User: The target is a chromo domain-containing protein from Glossina morsitans morsitans.

Target sequence: MDNKGGDEKDNKKSMGFDRGLEPSKILGAADFSGELMFIIKWKGCDEVDLVPAKEANIKCPQLVIQFYEKRLICHAPDDDKNTDGNENSAN

Starting antibody Fv, numbered sequentially along each chain: VH: EVQLQQSGPELVKPGASVKISCKASGYSLTGSSINWVKQSHGKNLEWIGLISLNTGRTRYNQKFKGKATLTVDKSSRTAYMELLSLTSEDSAVYYCARSLGINNMFDVWGAGTTVTVSS VL: DIQMTQTTSSLSASLGDRVTISCRASQDIEYALHWYQQKPDGTVNLLIFYVFLLSSGVPSRFSGSGSGTDYSLTISNLEQEDIATYFCQQSYNKPVTFGGGTKLEIK

Structure prediction before any mutation:
Amino acid sequence: MDNKGGDEKDNKKSMGFDRGLEPSKILGAADFSGELMFIIKWKGCDEVDLVPAKEANIKCPQLVIQFYEKRLICHAPDDDKNTDGNENSAN
Amino acid sequence: EVQLQQSGPELVKPGASVKISCKASGYSLTGSSINWVKQSHGKNLEWIGLISLNTGRTRYNQKFKGKATLTVDKSSRTAYMELLSLTSEDSAVYYCARSLGINNMFDVWGAGTTVTVSS
Amino acid sequence: DIQMTQTTSSLSASLGDRVTISCRASQDIEYALHWYQQKPDGTVNLLIFYVFLLSSGVPSRFSGSGSGTDYSLTISNLEQEDIATYFCQQSYNKPVTFGGGTKLEIK
Repeated sequence: MDNKGGDEKDNKKSMGFDRGLEPSKILGAADFSGELMFIIKWKGCDEVDLVPAKEANIKCPQLVIQFYEKRLICHAPDDDKNTDGNENSAN
Repeated sequence: EVQLQQSGPELVKPGASVKISCKASGYSLTGSSINWVKQSHGKNLEWIGLISLNTGRTRYNQKFKGKATLTVDKSSRTAYMELLSLTSEDSAVYYCARSLGINNMFDVWGAGTTVTVSS
Repeated sequence: DIQMTQTTSSLSASLGDRVTISCRASQDIEYALHWYQQKPDGTVNLLIFYVFLLSSGVPSRFSGSGSGTDYSLTISNLEQEDIATYFCQQSYNKPVTFGGGTKLEIK
């Protein structure tokens, strides 16, 4: 992602799965201009990358599943007054 | 580009209430939450809470429950924060900020609304 | 709540210098660490998210590092526009919390 600013593609730096490293953890997720992206930490590297969910779903599906499972919160609907919900995922 | 436009400064008496606004405009607002952050007199930033622009669901910092109430007008994409029972400790600059995805990091900030509580 | 500590409350440096601003969390926050710049007029911008990722439009002279409880923001080749207060923020747990800020002045 270091050269993702509309710059030309002469940068030789490997990013994402092109690094050839095993992903260790998905740290977070965000919608970037209508595309779901994961923030992925790599084994053996002190870097993170933004990786499209479409790619991560294929290349590291178990990490994606674990990421969603950790953030899935099953709360009774009667606990509705400004306490819980879809926003209770920042862990 | 996403922009957050906050209402102007407020001068209020102790014991009163104030309601300040944050209007979201621009592209890619789907799934956005508006967060409120207090900065008291050049000191620490404190997260107050958030509200989803799409659903109106809220989450509060426990410290601000009973002090702040967050609401939204979905049609105008305007978030509101009402501060109740004002004291001098409530004098601060209040920012609204958009959180990106589910991560509670703030990629777009409003310009801040100064609230001054004086007798 | 997770306490975020920036032990240096202010520092002065010269144009062209390299400075490093530190931030410590009271527990492991697993890279959920973000940096903000607050200009003297009060304008706040996200600089870096998840330790390493530069926000859109942020110059490459800003970089971040760290893991666990210890994190840093490095500004190389200081420019006049870098006069600001820099805050770290964790998003590992709610409530999200901020460091006390480090005010950078340029001589």

All structures and binding outcomes here are computed, not measured.

The first candidate has H:G101H, L:E30D and L:K94L, with H: and L: marking the antibody's heavy and light chains and target residues unprefixed. H:Gly101 grazes Ala29, L:Glu30 forms a salt bridge with Lys25, and L:Lys94 has no steady contact. What happens?

Reply: Predicted affinity is essentially unchanged, so the start remains the reference. L:Asp30 keeps the salt bridge and L:Leu94 meets Ala90, but H:His101 finds no partner and H:Ile102 leaves Phe67. These changes may cancel.

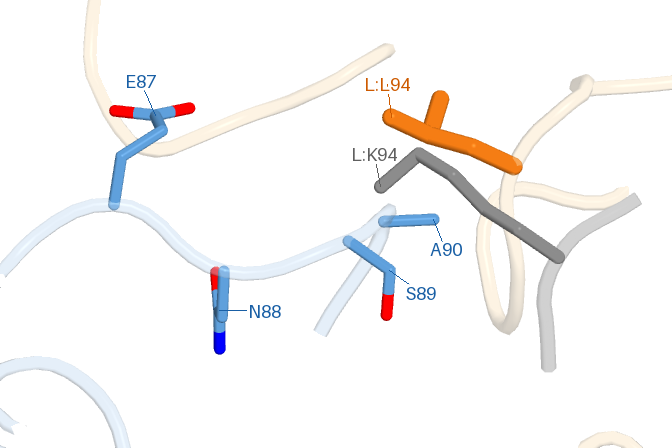
L:K94L near Asn88, Ser89 and Ala90, with the old side chain gray, the new one orange and the target blue. Dashes in these pictures mark polar contacts in a single prediction; the discussion ignores those that don't recur across predictions.

User: What about H:I102L, L:Y31F and L:Y50T? In CDR-H3, H:Ile102 rests on helix residues Phe67 and Arg71. L:Tyr31 touches Leu27 and Lys41, and L:Tyr50 touches Leu27 and Ile39.

Reply: This is a predicted gain and becomes the reference. H:Leu102 pairs backbones with Ala29, L:Phe31 lies against Lys41 and Asp46, and L:Thr50 adds Val48. Framework residue L:Phe49 also reaches Ile39. A smaller residue at L:50 may let the hydrophobic strands settle closer, though no replacement is isolated.

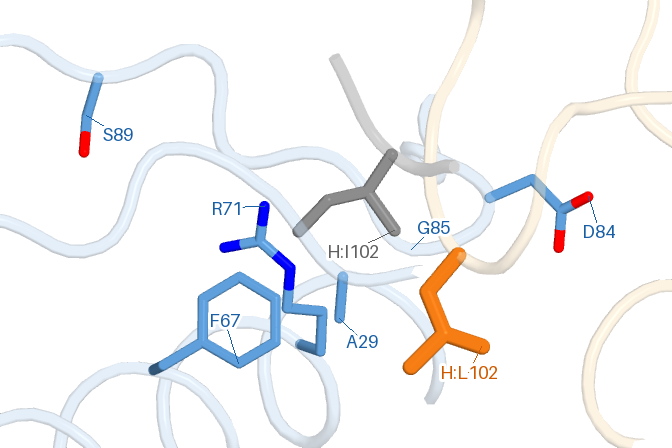
H:I102L with Ala29, Phe67 and Arg71.

User: And H:S33K with H:T58A? H:Ser33 has no steady partner, and H:Thr58 only brushes Asp79.

Reply: Computed binding holds level, and the reference stays. H:Lys33 just reaches Asn82 and H:Ala58 makes no lasting contact, so both seem peripheral in this pose.

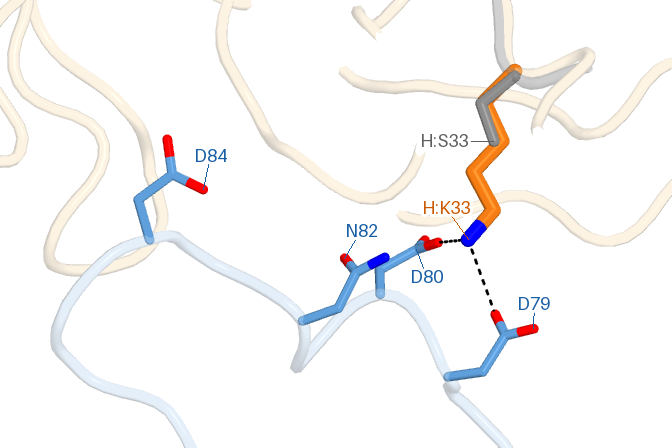
H:S33K with Asp79, Asp80 and Asn82.

User: Next are L:T50R and L:L54V in CDR-L2. L:Thr50 sits on Leu27, Ile39 and Val48, while L:Leu54 has no steady contact.

Reply: The predicted loss is large, and no reliable pose emerges. A long, charged arginine probably fits that hydrophobic patch poorly.

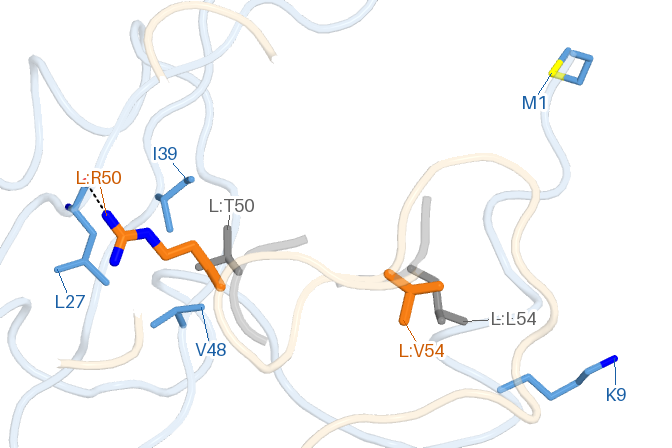
L:T50R and L:L54V with Leu27, Ile39 and Val48.

User: How about L:F31Y, L:L54F and L:Y92D? L:Phe31 contacts Lys41 and Asp46, L:Leu54 is unengaged, and L:Tyr92 skims Asn88 and Ser89.

Reply: It scores below the reference. L:Tyr31 keeps Lys41 and hydrogen-bonds to Asp46, L:Phe54 stays unengaged, and L:Asp92 grazes Lys25. The contacts do not explain the drop.

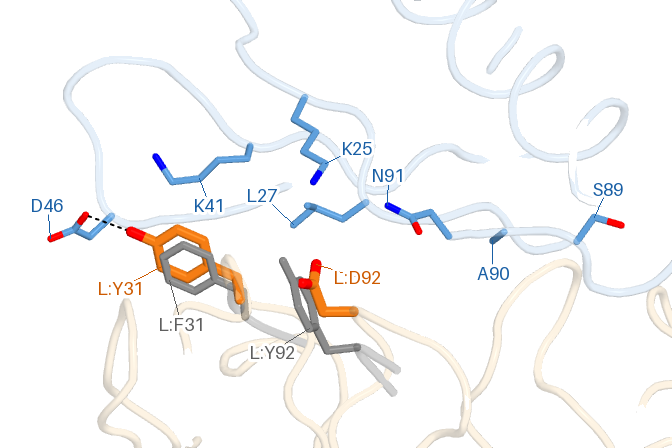
L:F31Y and L:Y92D with Lys25, Lys41 and Asp46.

User: What do H:R57K, H:L102F and L:E30W do? H:Arg57 leans on His75, H:Leu102 bonds to Ala29's backbone, and L:Glu30 pairs with Lys25.

Reply: Computed binding goes down sharply, with no dependable pose. Tryptophan cannot form the salt bridge, and phenylalanine may crowd the strand at Ala29.

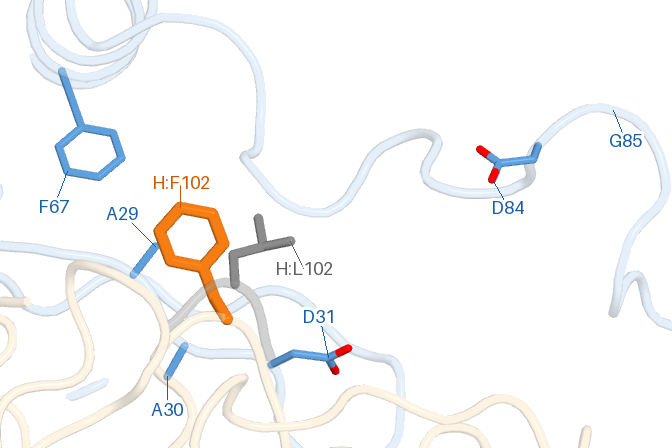
H:L102F with Ala29, Ala30 and Phe67.

User: And H:N103V with L:N93R? H:Asn103 touches Gly28 and hydrogen-bonds to Ala29's backbone. L:Asn93 brushes Asn88.

Reply: The candidate ranks worse. H:Val103 covers Gly28 and Ala29 without the hydrogen bond, L:Arg93 finds no partner, and L:Phe31 loses Asp46. The exposed strand backbone probably prefers a polar neighbor.

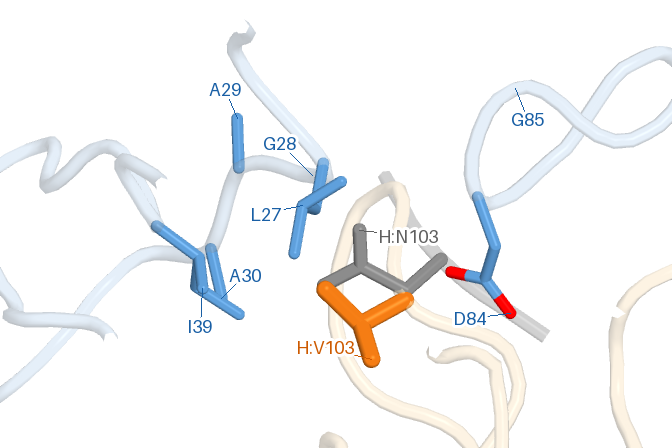
H:N103V with Leu27, Gly28 and Ala29.

User: Then come H:R57T and H:L100W, where the old residues rest on His75 and Ala30, respectively.

Reply: Predicted affinity decreases. H:Trp100 spreads over Ala30, Asp31 and Leu36, but H:Thr57 loses His75, L:Phe31 loses Asp46 and L:Thr50 loses Val48. The bulky ring may push the light chain out of place.

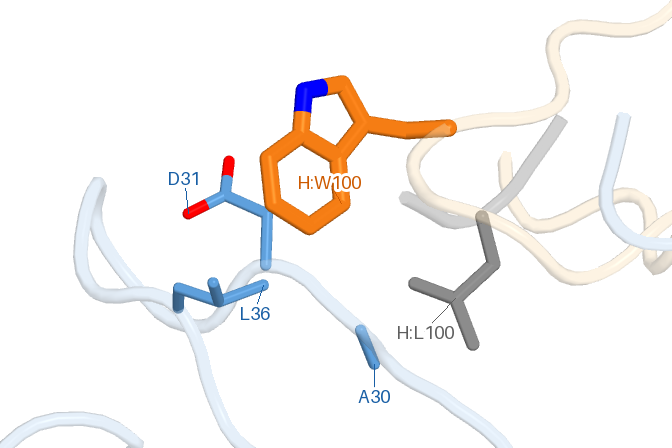
H:L100W with Ala30, Asp31 and Leu36, the old binder overlaid on the new pose.

User: What of H:S33A, L:F31P and L:L53I? H:Ser33 is unengaged, L:Phe31 meets Lys41 and Asp46, and L:Leu53 covers Ile39, Val48 and Leu50.

Reply: It scores far below the reference and yields no trustworthy pose. Proline removes the aromatic ring and may distort CDR-L1, while isoleucine's branching may fit the patch less well.

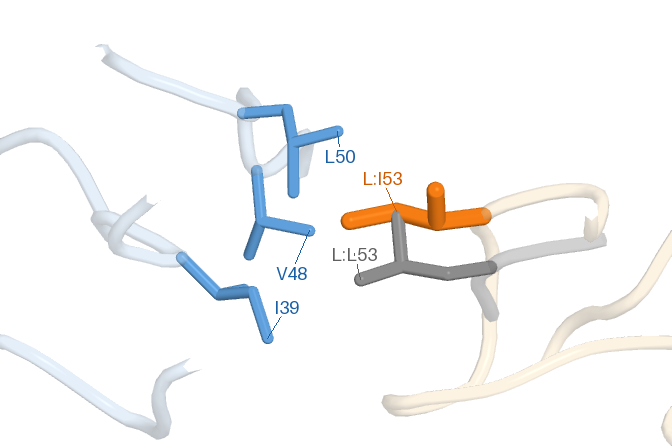
L:L53I with Ile39, Val48 and Leu50.

User: How do H:L102T and L:K94Y fare? H:Leu102 lies against Ala29, backbone to backbone, and L:Lys94 grazes Asp84.

Reply: Computed binding goes up, making this the reference. H:Thr102 keeps the pairing, adds a side-chain hydrogen bond to Ala29's backbone and touches Phe67. H:Asn103 switches its backbone partner from Ala29 to Leu27. L:Tyr94 lies along Asn88 to Ala90 in the target's tail, pairing backbones with Asn88. Either the new hydroxyl at the strand or the tail contact could account for the gain.

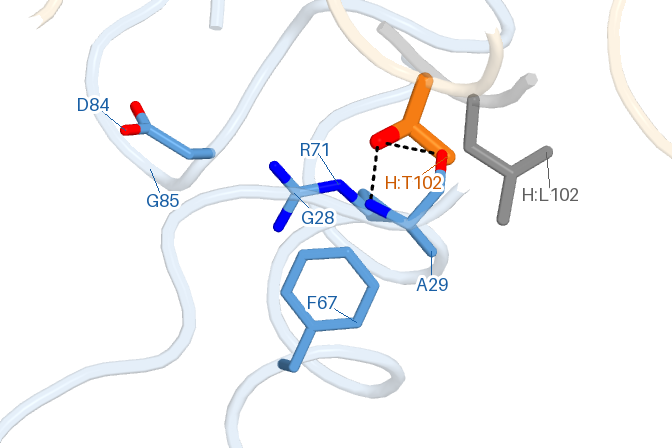
H:L102T with Gly28, Ala29 and Phe67.

User: What about H:L29D, H:S52A and L:F49Y? H:Leu29 touches Asp31 and Gly34, its backbone bonding to Asp31. H:Ser52 has no steady partner, and L:Phe49 covers Phe32, Ile39 and Leu50.

Reply: Predicted affinity decreases steeply. H:Asp29 sits close to Asp31, probably repelling it. L:Tyr49 loses Leu50, H:Ala52 stays unengaged, and H:Asn103 loses its bond to Leu27.

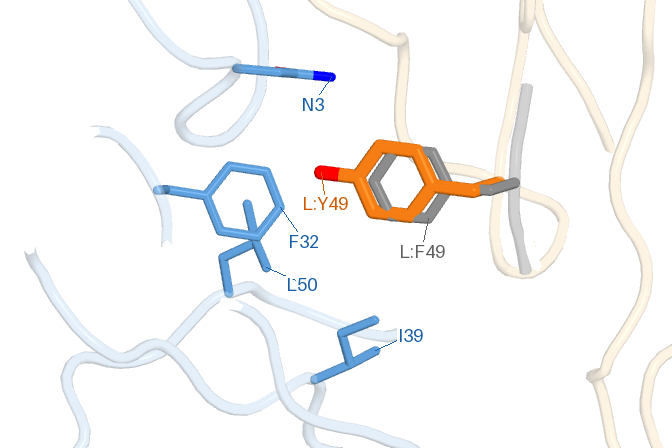
L:F49Y with Phe32, Ile39 and Leu50.

User: And L:L53W with L:S91H? L:Leu53 sits on Ile39, Val48 and Leu50, while L:Ser91 touches Ala90 and hydrogen-bonds to Asn91.

Reply: This pair ranks far worse, without a credible pose. Both side chains grow, so crowding is plausible at either site.

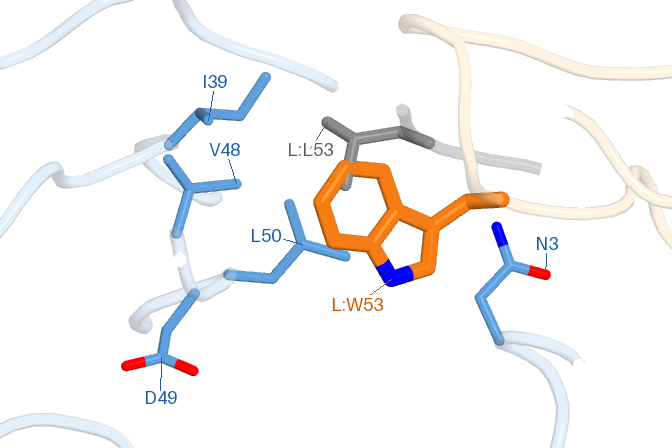
L:L53W with Ile39, Val48 and Leu50.

User: Next are H:L29N, H:G31D and H:N104R. H:Leu29 holds Asp31 and Gly34, H:Gly31 has no steady contact, and H:Asn104 touches Ala90.

Reply: The result is a large predicted loss. H:Asn29 only grazes Asp31, the other two find no partner, and H:Thr102 loses its backbone pairing with Ala29. Since neutral asparagine also accompanies a loss, leucine's packing may matter beyond avoiding repulsion.

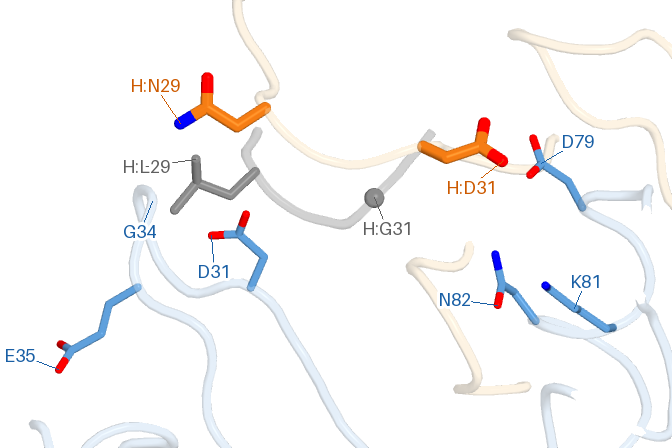
H:L29N and H:G31D with Asp31, Gly34 and Glu35.

User: What happens with H:S32E, H:N103S and L:F31L? H:Ser32 is unengaged, H:Asn103 bonds to Asn91 and Leu27's backbone, and L:Phe31 meets Lys41 and Asp46.

Reply: Computed binding goes down a long way. H:Glu32 finds no partner, and L:Leu31 merely skims Lys41 and Val48. H:Ser103 bonds to Ala29's backbone, while H:Thr102 loses both hydrogen bonds there. The smaller residues seem to weaken two anchors at once.

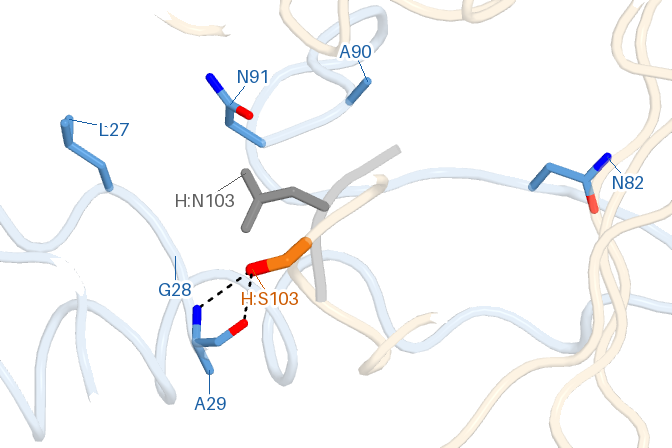
H:N103S with Leu27, Ala29 and Asn91.

User: How about L:A32Y, L:F52N and L:Y92D? L:Ala32 brushes Asn91, L:Phe52 lies over Asp46, Glu47 and Val48, and L:Tyr92's backbone bonds to Ser89 and Ala90.

Reply: Predicted affinity increases, and all three enter the reference. L:Tyr32 packs against Leu27 and bonds to its backbone. L:Asn52 keeps Glu47 and bonds to Val48's backbone, which plausibly suits this polar edge better than a ring does. The tail rearranges, and L:Asp92 forms a salt bridge with Lys81 and pairs backbones with Asn82. L:Y92D also appears in an earlier predicted loss, so any benefit may depend on context.

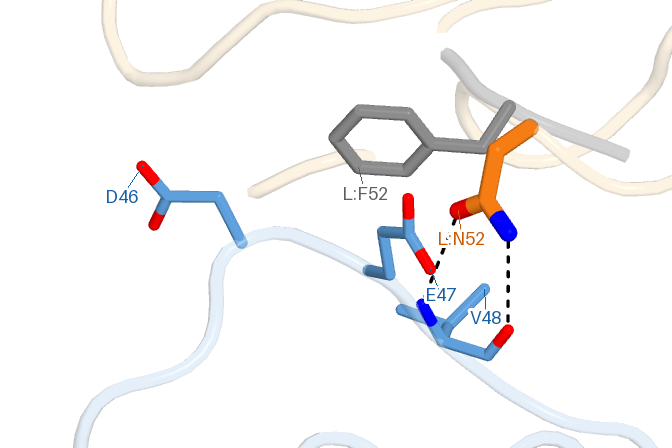
L:F52N with Asp46, Glu47 and Val48.

User: And H:T30M, L:Y32R and L:T50A? H:Thr30 touches Asp31, L:Tyr32 holds Leu27, and L:Thr50 contacts Ile39 and Val48.

Reply: It ranks worse. H:Met30 adds Leu36, but L:Ala50 loses Val48. L:Arg32 trades Leu27 for a salt bridge with Asp84 and comes close to Lys25. Lost packing and repulsion likely outweigh the additions.

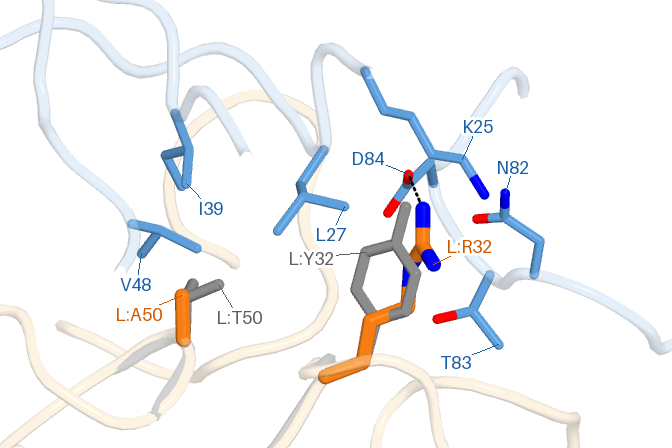
L:Y32R and L:T50A with Lys25, Leu27, Val48 and Asp84.

User: What about L:F31H, L:T50L and L:S91T? L:Phe31 meets Lys41 and Asp46, L:Thr50 meets Ile39 and Val48, and L:Ser91's backbone bonds to Asn82.

Reply: It scores far below the reference. L:His31 adds Leu27, Val48 and a bond to Asp46's backbone, and L:Thr91 keeps Asn82. L:Leu50 swaps Val48 for Leu27, and L:Phe49 loses Ile39. Leucine may disturb the patch, but the contacts hardly explain so large a drop.

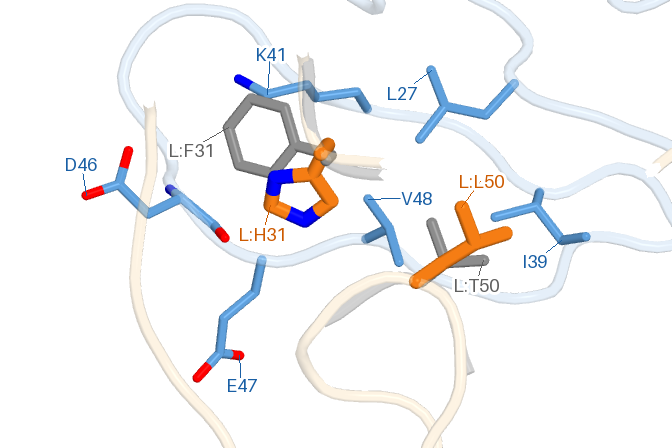
L:F31H and L:T50L with Leu27, Ile39, Asp46 and Val48.

User: Which design is best overall, and what does this target want?

Reply: The best carries H:I102T, L:Y31F, L:A32Y, L:Y50T, L:F52N, L:Y92D and L:K94Y. It ranks far better than the start, and its predicted interface is confident.

Its sequence: VH: EVQLQQSGPELVKPGASVKISCKASGYSLTGSSINWVKQSHGKNLEWIGLISLNTGRTRYNQKFKGKATLTVDKSSRTAYMELLSLTSEDSAVYYCARSLGTNNMFDVWGAGTTVTVSS VL: DIQMTQTTSSLSASLGDRVTISCRASQDIEFYLHWYQQKPDGTVNLLIFTVNLLSSGVPSRFSGSGSGTDYSLTISNLEQEDIATYFCQQSDNYPVTFGGGTKLEIK

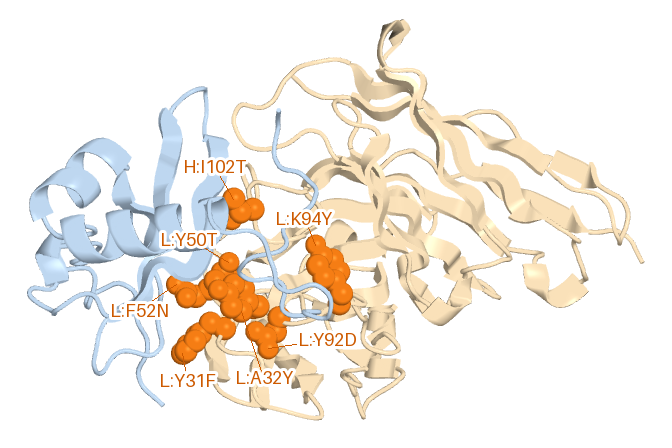
The whole final complex, with the target pale blue, the binder pale orange and side chains that differ from the start as orange spheres.

The predictions favor covering the hydrophobic patch of Phe32, Ile39, Val48 and Leu50 with L:Phe49, a compact L:Thr50 and L:Leu53. Around it, they favor L:Phe31 against Lys41 and Asp46, L:Leu100 and H:Leu29 on the heavy-chain side at Ala30 and Asp31, and side chains that hydrogen-bond to exposed backbone: H:Thr102 at Ala29, H:Asn103 and L:Tyr32 at Leu27, and L:Asn52 at Val48. Acidic L:Glu30 and L:Asp92 complement Lys25 and Lys81. L:Tyr94 also engages the tail, though tail contacts vary between poses and are less certain.

The predictions disfavor charge or extra bulk on the patch, large rings at H:100 and H:102, and like charges beside Asp31 or Lys25. Since replacements always come in groups, each single-position preference remains an inference.